Engineer: This site asks a binder to satisfy backbone hydrogen bonds along exposed strands while covering hydrophobic side chains that lie among charged ones. The target is a DUF5666 domain-containing protein from Acidobacteriota, possibly a single domain of it.

Target sequence: MIWQMSLLDHLRMNKEPNPSNKKPGTTLPGTVEKIIKPTDPSLPEKAQIDVEGADDLYREIRIENTLTDENGNKVGLNEGAQVDVTIEADRADTTKKK

Starting minibinder, 77 residues: MEKPTITIIPLGEFEIKGKKYRLLLVKVTLNGNAPVSVAVLSSDDDDDPSIADAEPGSDEEIEKAAEKIIEKILKKY

Predicted complex (target, then binder):
Amino acid sequence: MIWQMSLLDHLRMNKEPNPSNKKPGTTLPGTVEKIIKPTDPSLPEKAQIDVEGADDLYREIRIENTLTDENGNKVGLNEGAQVDVTIEADRADTTKKK
Amino acid sequence: MEKPTITIIPLGEFEIKGKKYRLLLVKVTLNGNAPVSVAVLSSDDDDDPSIADAEPGSDEEIEKAAEKIIEKILKKY
């Protein structure tokens, strides 16, 4: 209950940042390590992404393997596909460096 | 060939029954023209995050998706 109000405030703050003040972020190379198919064929498959050089939390990310290409068609990634992974930091969790 | 981009935005942390969880907003785009927004929950000892559908620009839908992921975790315990 109480966390819901706090979560909504976080979503508003993080979803639409001030355009003149972009959040710091890091882009790392990612590779589709494997494709995970559910036993229920009506459920979408997932792609497991291995993010090079990332923190343990972000090293293994699973996303729904249904993307939209430039023509509006649904496509999926293959094993070994290269992706760019951008991790945005909350400004409160960063320390300025000189 | 366009390269897919994945953007991860950490939204916060919470604790359920002694386990820490991180709420992540994950945006997956293939060419920048058709962004897809999803909510992903990750924990220290669980690498099987849940993905929920959320449309860009809808805070309520993203919150509902996050709540469904949290309810799923509560069923686990």

Analyst: All structures and outcomes here come from computation, not experiment. The binder's first strand pairs with target Asp84, Thr86 and Glu88, while its helix meets the target's Trp3, Leu8 and Leu11. Each round's replacements are made in the binder and judged against the parent sequence, the best design so far.

Engineer: What does N31A+A54I+E63R do?

Analyst: It is predicted to be neutral, so the parent stays. Loop residue 31 still touches target Glu70, loop residue 54 makes no steady contact, and helical Arg63 lies against target Leu8 as the glutamate did. The pose shifts and adds contacts elsewhere, without net benefit.

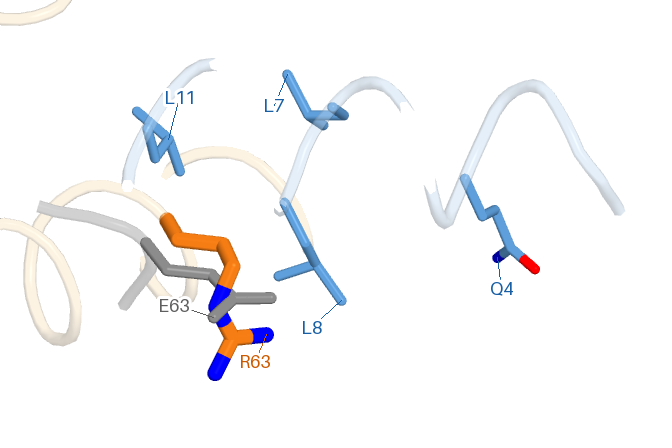
E63R near target Gln4, Leu7, Leu8 and Leu11, with the old side chain gray, the new one orange and target residues blue. Each close-up shows one of several predicted models, with close polar atoms joined by dashes; the description keeps to bonds found in a majority of the models.

Engineer: And P35R+S43L+I51E?

Analyst: This outperforms in silico and becomes the parent. On the third strand, Arg35 hydrogen-bonds to the backbone of target Glu64 and Thr66, where proline had no steady contact. Loop Leu43 covers target Leu57, which serine only grazed, while fourth-strand Glu51 loosens isoleucine's contact with target Glu64. The new bonds and hydrophobic cover plausibly help, but their shares cannot be separated.

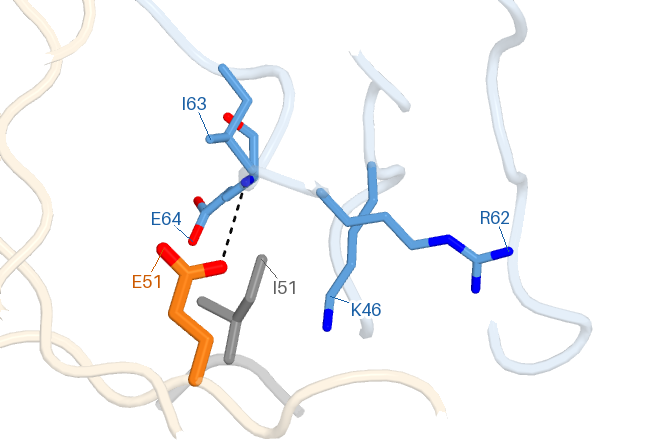
I51E beside target Lys46, Arg62, Ile63 and Glu64.

Engineer: How does P4G+L23E+L43S fare?

Analyst: It is predicted to impair binding severely, leaving no reliable pose. In the parent, loop Pro4 rests on target Leu67, Leu77 and Val83, second-strand Leu23 on target Leu11, and Leu43 on target Leu57. Each replacement removes hydrophobic surface, so any could contribute.

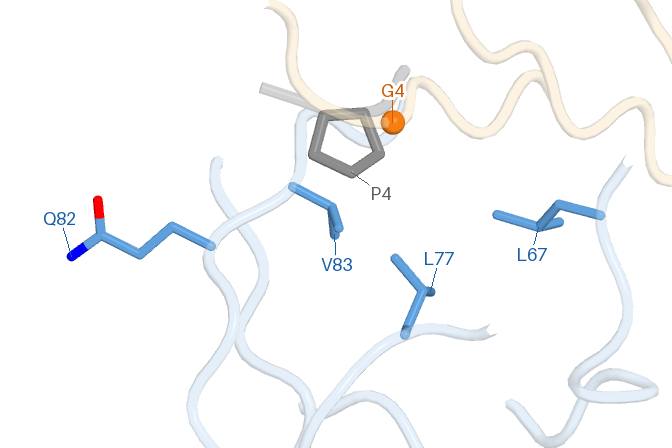
P4G with target Leu67, Leu77, Gln82 and Val83.

Engineer: What about I8L+L30F+D47R?

Analyst: The set is predicted to be tolerated, without displacing the parent. First-strand Leu8 keeps isoleucine's backbone bonds and its contacts with target Tyr58, Ile61 and Ile87, adding Val85. Second-strand Phe30 reaches beyond target Leu67 to Asp69. Loop residue 47 finds no steady partner in either form.

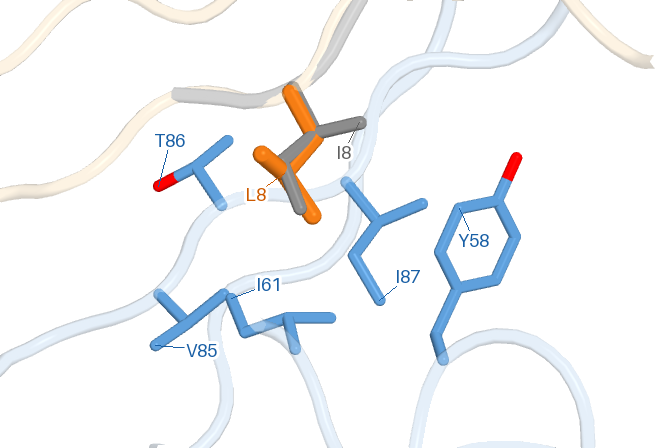
I8L among target Tyr58, Ile61, Val85, Thr86 and Ile87.

Engineer: What comes of I6P+L43I+D48S?

Analyst: It underperforms badly in silico, with no dependable complex. The parent's first-strand Ile6 nestles among target Ile49, Ile61, Ile63 and Val85, and its backbone bonds to target Asp84 and Thr86. Proline lacks an amide hydrogen, which probably disrupts that pairing. However, fourth-strand Asp48's salt bridge to target Arg62 also goes, and the side chain covering target Leu57 changes shape.

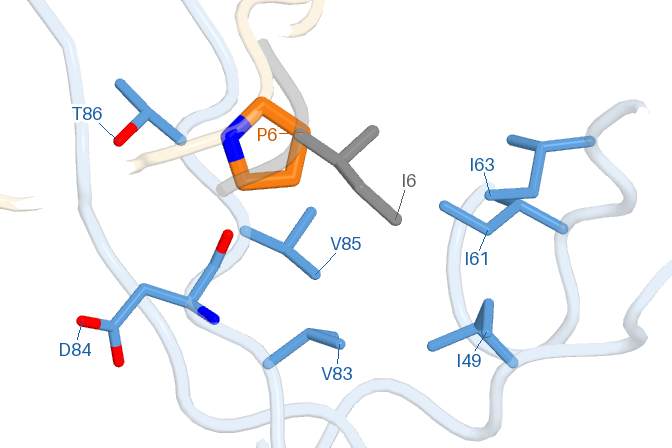
I6P laid onto the parent's pose, near target Ile49, Ile61, Ile63 and Val85.

Engineer: And L11R+L30G+L43A?

Analyst: These are predicted to be highly damaging. The binder's first-strand Leu11 had packed against the target's own Leu11 and made backbone bonds to its His10 and Asn14; arginine merely brushes that helix. Gly30 gives up target Leu67, and Ala43 gives up target Leu57. Uncovering several leucines at once is a likely cause.

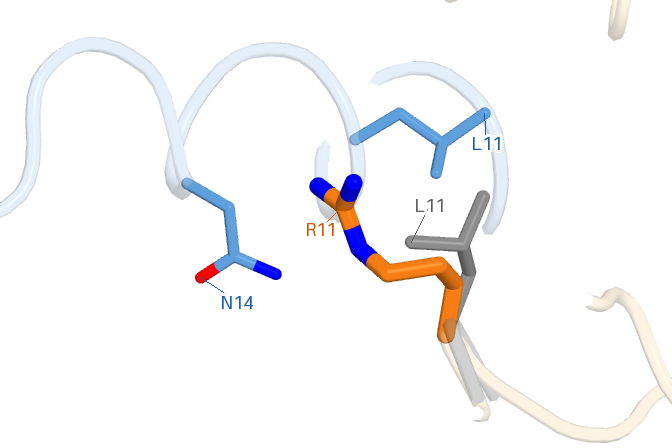
L11R next to target Leu11 and Asn14.

Engineer: What does I8W do alone?

Analyst: It is predicted to impair binding. Tryptophan keeps the strand pairing and isoleucine's partners, and also reaches target Val51 and Val85. Yet binder Arg22 and Leu43 both lose target Leu57. The large ring may fit only by displacing neighbouring parts of the interface.

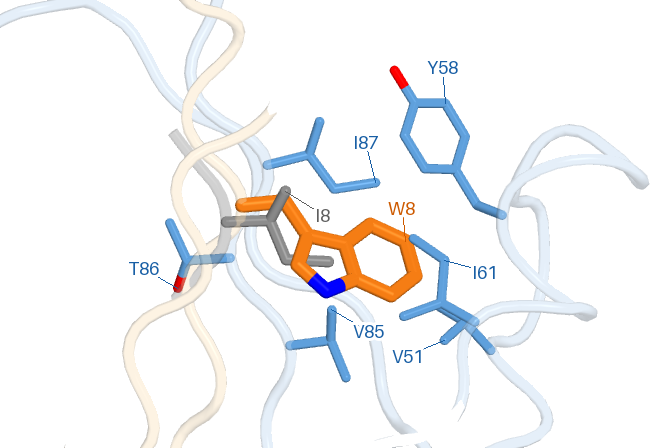
I8W among target Val51, Tyr58, Ile61, Val85 and Ile87.

Engineer: How about P4E+I9R+L11E?

Analyst: The prediction is strongly deleterious, and no trustworthy pose emerges. Pro4 and Leu11 both faced hydrophobic target residues, where a carboxylate would be costly to bury. First-strand Ile9 lay against target Glu88; arginine might pair with that acid, but nothing here shows that it does.

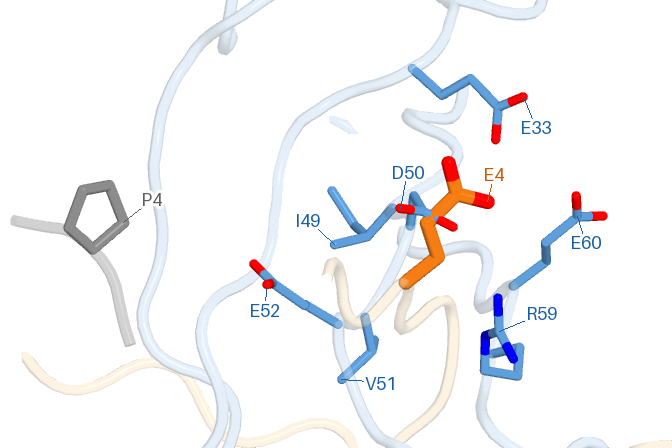
P4E laid onto the parent's pose, with target Glu33, Ile49, Asp50, Val51, Glu52, Arg59 and Glu60.

Engineer: What happens with I6K+T7N+P49E?

Analyst: It falls far behind the parent in silico, without a credible pose. Lysine puts a charge where Ile6 sat in the target's hydrophobic cluster, my main suspect. But Asn7 also replaces a strand-favouring threonine that touched target Glu88. Pro49, on the fourth strand, had no steady contact to lose.

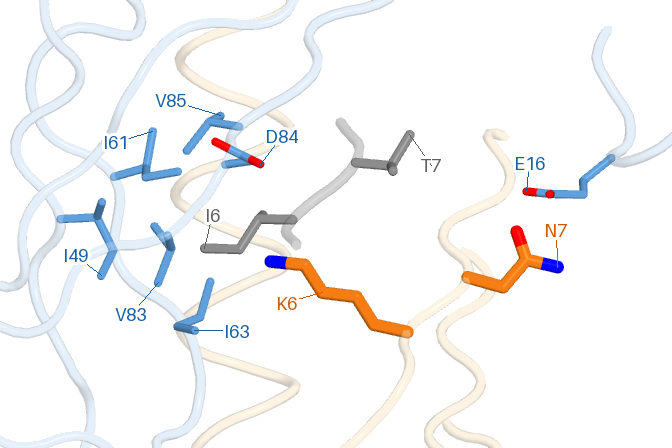
I6K+T7N laid onto the parent's pose, near target Ile49, Ile61, Ile63, Asp84 and Val85.

Engineer: And L30F+N31A+L41I?

Analyst: Predicted binding is about unchanged, so the parent stands. Phe30 and Ala31 keep target Leu67 and Glu70 respectively, and both add Asp69. Third-strand Ile41 covers target Leu57 and Tyr58 as leucine did. Binder Arg22 and Val28 lose contacts, perhaps offsetting the additions.

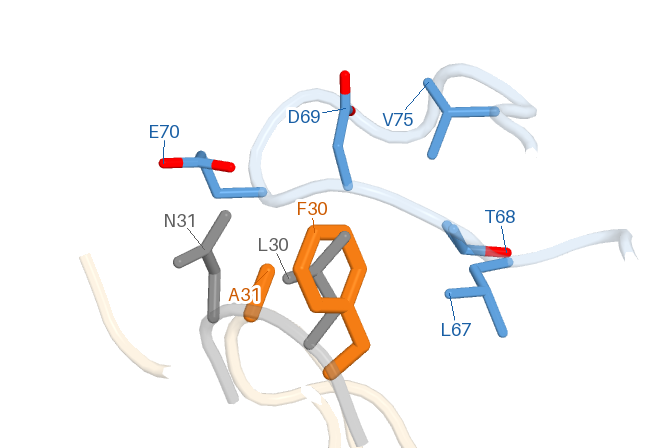
L30F+N31A beside target Leu67, Thr68, Asp69, Glu70 and Val75.

Engineer: What about D47R by itself?

Analyst: It is predicted to be neutral and is not kept. Neither side chain holds a steady target contact from this loop, so reversing the charge apparently has little to act on.

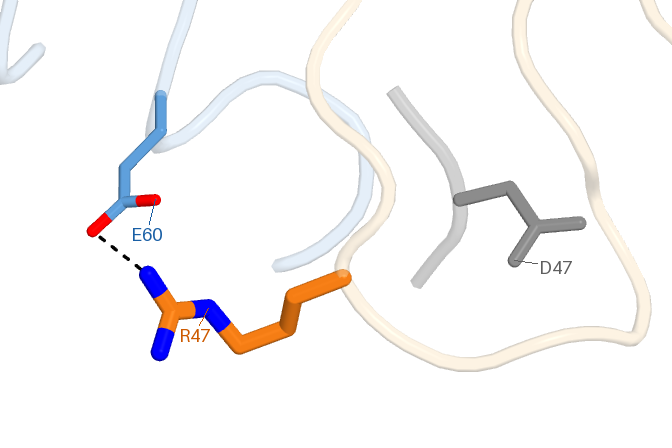
D47R near target Glu60, with the old binder laid onto the new pose.

Engineer: How does I6S+I9H+L41F do?

Analyst: It is predicted to be severely damaging, with no convincing pose. Serine is small and polar, a poor filler for Ile6's hydrophobic site. The changes at Ile9, against target Glu88, and Leu41, against target Leu57 and Tyr58, may share the blame.

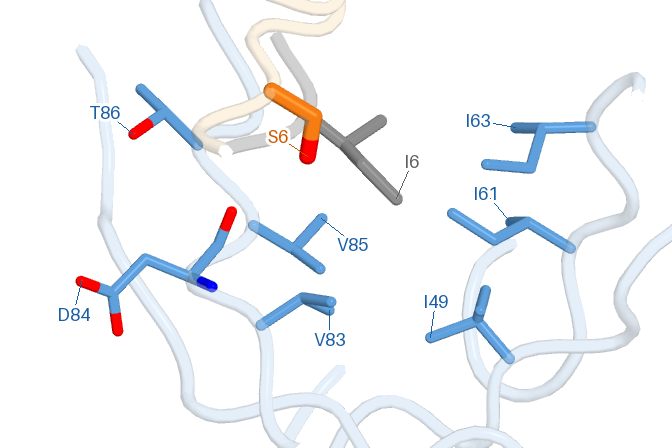
I6S laid onto the parent's pose, near target Ile49, Ile61, Ile63 and Val85.

Engineer: And I9V+G12I+L30K?

Analyst: This underperforms in silico. Val9 retains target Glu88, while first-strand Ile12 loses glycine's faint touch on target His10. Lys30 still meets target Leu67, but brings a charge near it. Elsewhere, binder Arg22 loses target Leu57 and its hydrogen bond to Tyr58, and binder Val28 loses target Ile63. Those losses may outweigh binder Arg35's new salt bridge to target Glu64.

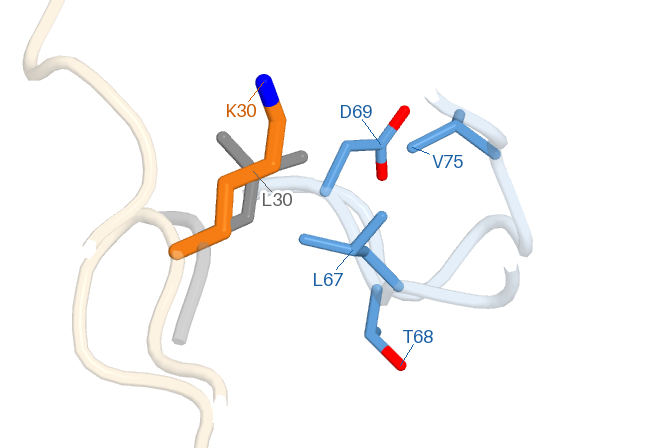
L30K with target Leu67, Thr68, Asp69 and Val75.

Engineer: What does N31L change?

Analyst: It is predicted to be tolerated, with no gain. Leucine touches target Glu70 just as asparagine and alanine do, suggesting that this loop position is undemanding.

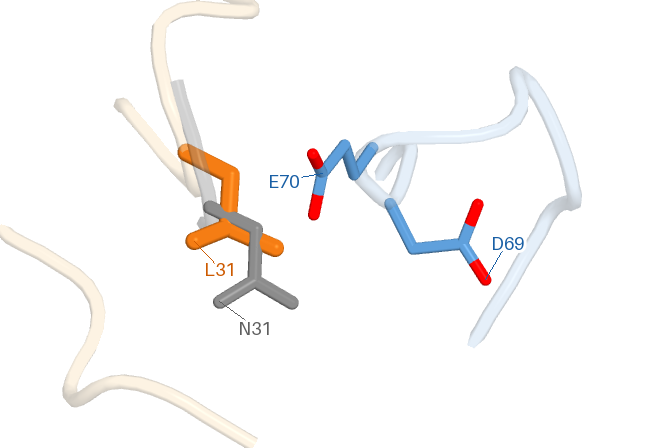
N31L beside target Asp69 and Glu70.

Engineer: And L30F alone?

Analyst: It runs level with the parent in silico. The ring extends from target Leu67 to Thr68 and Asp69, but binder Val28 loses Leu67. The extra bulk seems only to redistribute the packing.

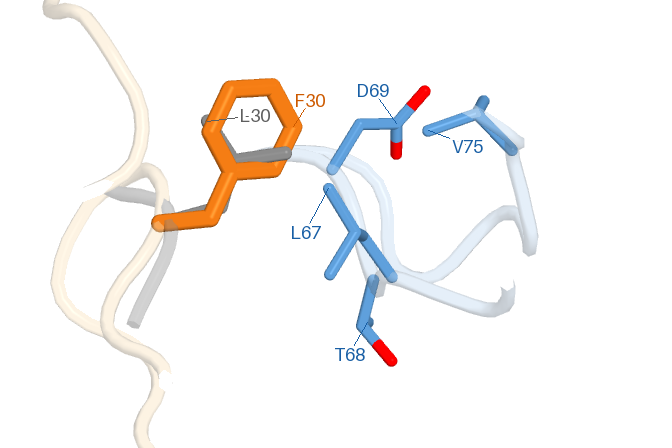
L30F against target Leu67, Thr68, Asp69 and Val75.

Engineer: What about I8L+A39L+P49Q?

Analyst: The combination is predicted to improve binding and becomes the parent. Leu8 trades target Tyr58 for Val85, and third-strand Leu39 grazes target Ile61 and Arg62, where alanine had no steady contact. Unlike proline, Gln49 lies against both and hydrogen-bonds to the backbone of target Glu60 and Arg62. Binder Asp47 also gains a backbone bond and a salt bridge to target Arg62. Since I8L appeared in a neutral set, I suspect this newly engaged strand matters more, though nothing is isolated.

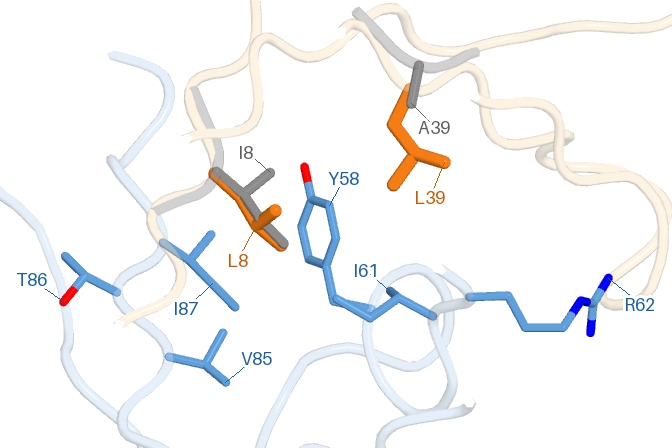
I8L+A39L with target Tyr58, Ile61, Arg62, Val85 and Ile87.

Engineer: What does D47R do in this parent?

Analyst: Here it is predicted to be beneficial, and it is carried forward. Arg47 keeps the backbone bond to target Arg62 but loses the salt bridge, and binder Glu63 loses target Leu11. These contacts don't explain the gain. The same replacement was neutral before, so its effect appears to depend on context.

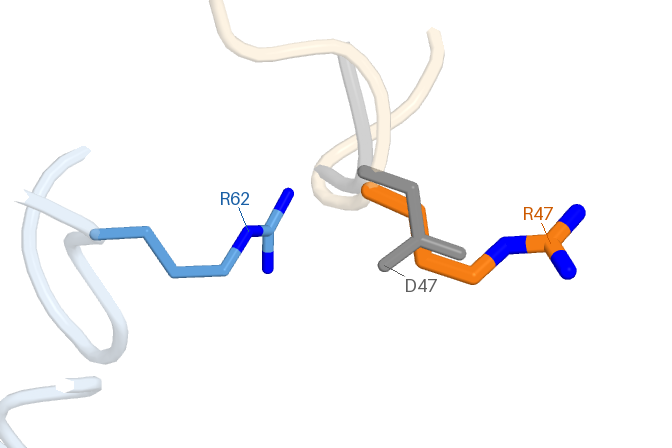
D47R beside target Arg62.

Engineer: And L30F+L41I+S42N?

Analyst: It is predicted to be strongly deleterious. Phe30 again adds target Asp69, but Ile41 loses target Tyr58 and only skims Leu57 and Ile61. Third-strand Asn42 loses serine's slight contact with target Leu57, and binder Arg22's bond to target Tyr58 disappears. L30F and L41I were tolerated together earlier, so S42N or the changed parent may be responsible.

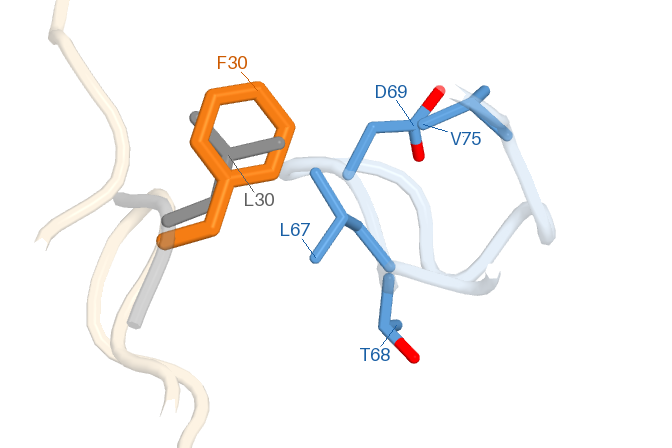
L30F near target Leu67, Thr68, Asp69 and Val75.

Engineer: How does K3H+T5K+I6N fare?

Analyst: It underperforms drastically in silico, yielding no reliable pose. Loop Lys3 had formed a salt bridge with target Asp84, which mostly neutral histidine would struggle to keep. First-strand Thr5 only grazed that acid. Asn6 puts a polar amide into the hydrophobic cluster, a likely liability, although position 6 is never changed alone.

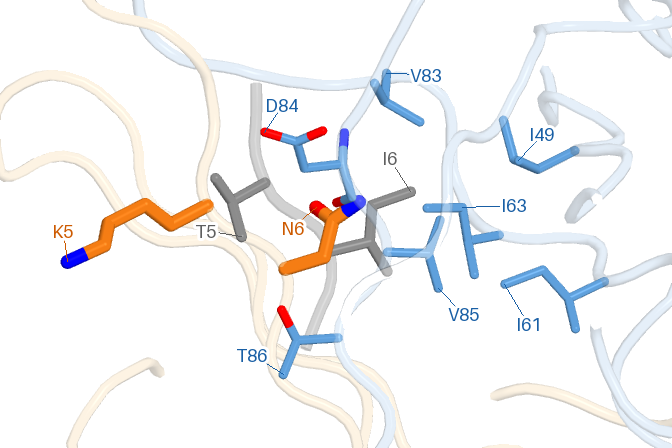
I6N+T5K laid onto the parent's pose, near target Ile49, Ile63, Asp84 and Val85.

Engineer: Which design comes out best overall?

Analyst: The one carrying I8L+P35R+A39L+S43L+D47R+P49Q+I51E. It far outperforms the start in silico, and its interface is predicted with confidence.

Final sequence: MEKPTITLIPLGEFEIKGKKYRLLLVKVTLNGNARVSVLVLSLDDDRDQSEADAEPGSDEEIEKAAEKIIEKILKKY

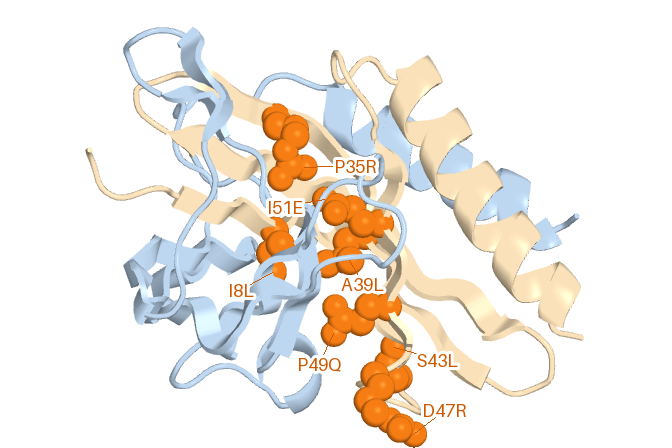
The final complex, with the target pale blue, the binder pale orange and side chains that differ from the start as orange spheres.

Engineer: So what does this target want from a binder?

Analyst: The predictions favor a first strand paired with target Asp84, Thr86 and Glu88, carrying binder Pro4, Ile6 and a medium aliphatic residue at 8 against the hydrophobic cluster, with Lys3 beside the target's Asp84. They favor leucines at binder positions 11, 41 and 43 to cover target Leu11, Leu57 and Tyr58, supported by binder Arg22, and leucine or phenylalanine at 30 over target Leu67.

Along the target backbone from Glu60 to Thr66, they favor hydrogen-bonding partners such as binder Arg35, Gln49 and Glu51, with Arg47 helping once that region is engaged. Binder position 31 appears permissive. They disfavor tryptophan at 8 and, on the evidence of combined replacements, proline or polar residues at 6 and small or charged residues at the other hydrophobic contacts.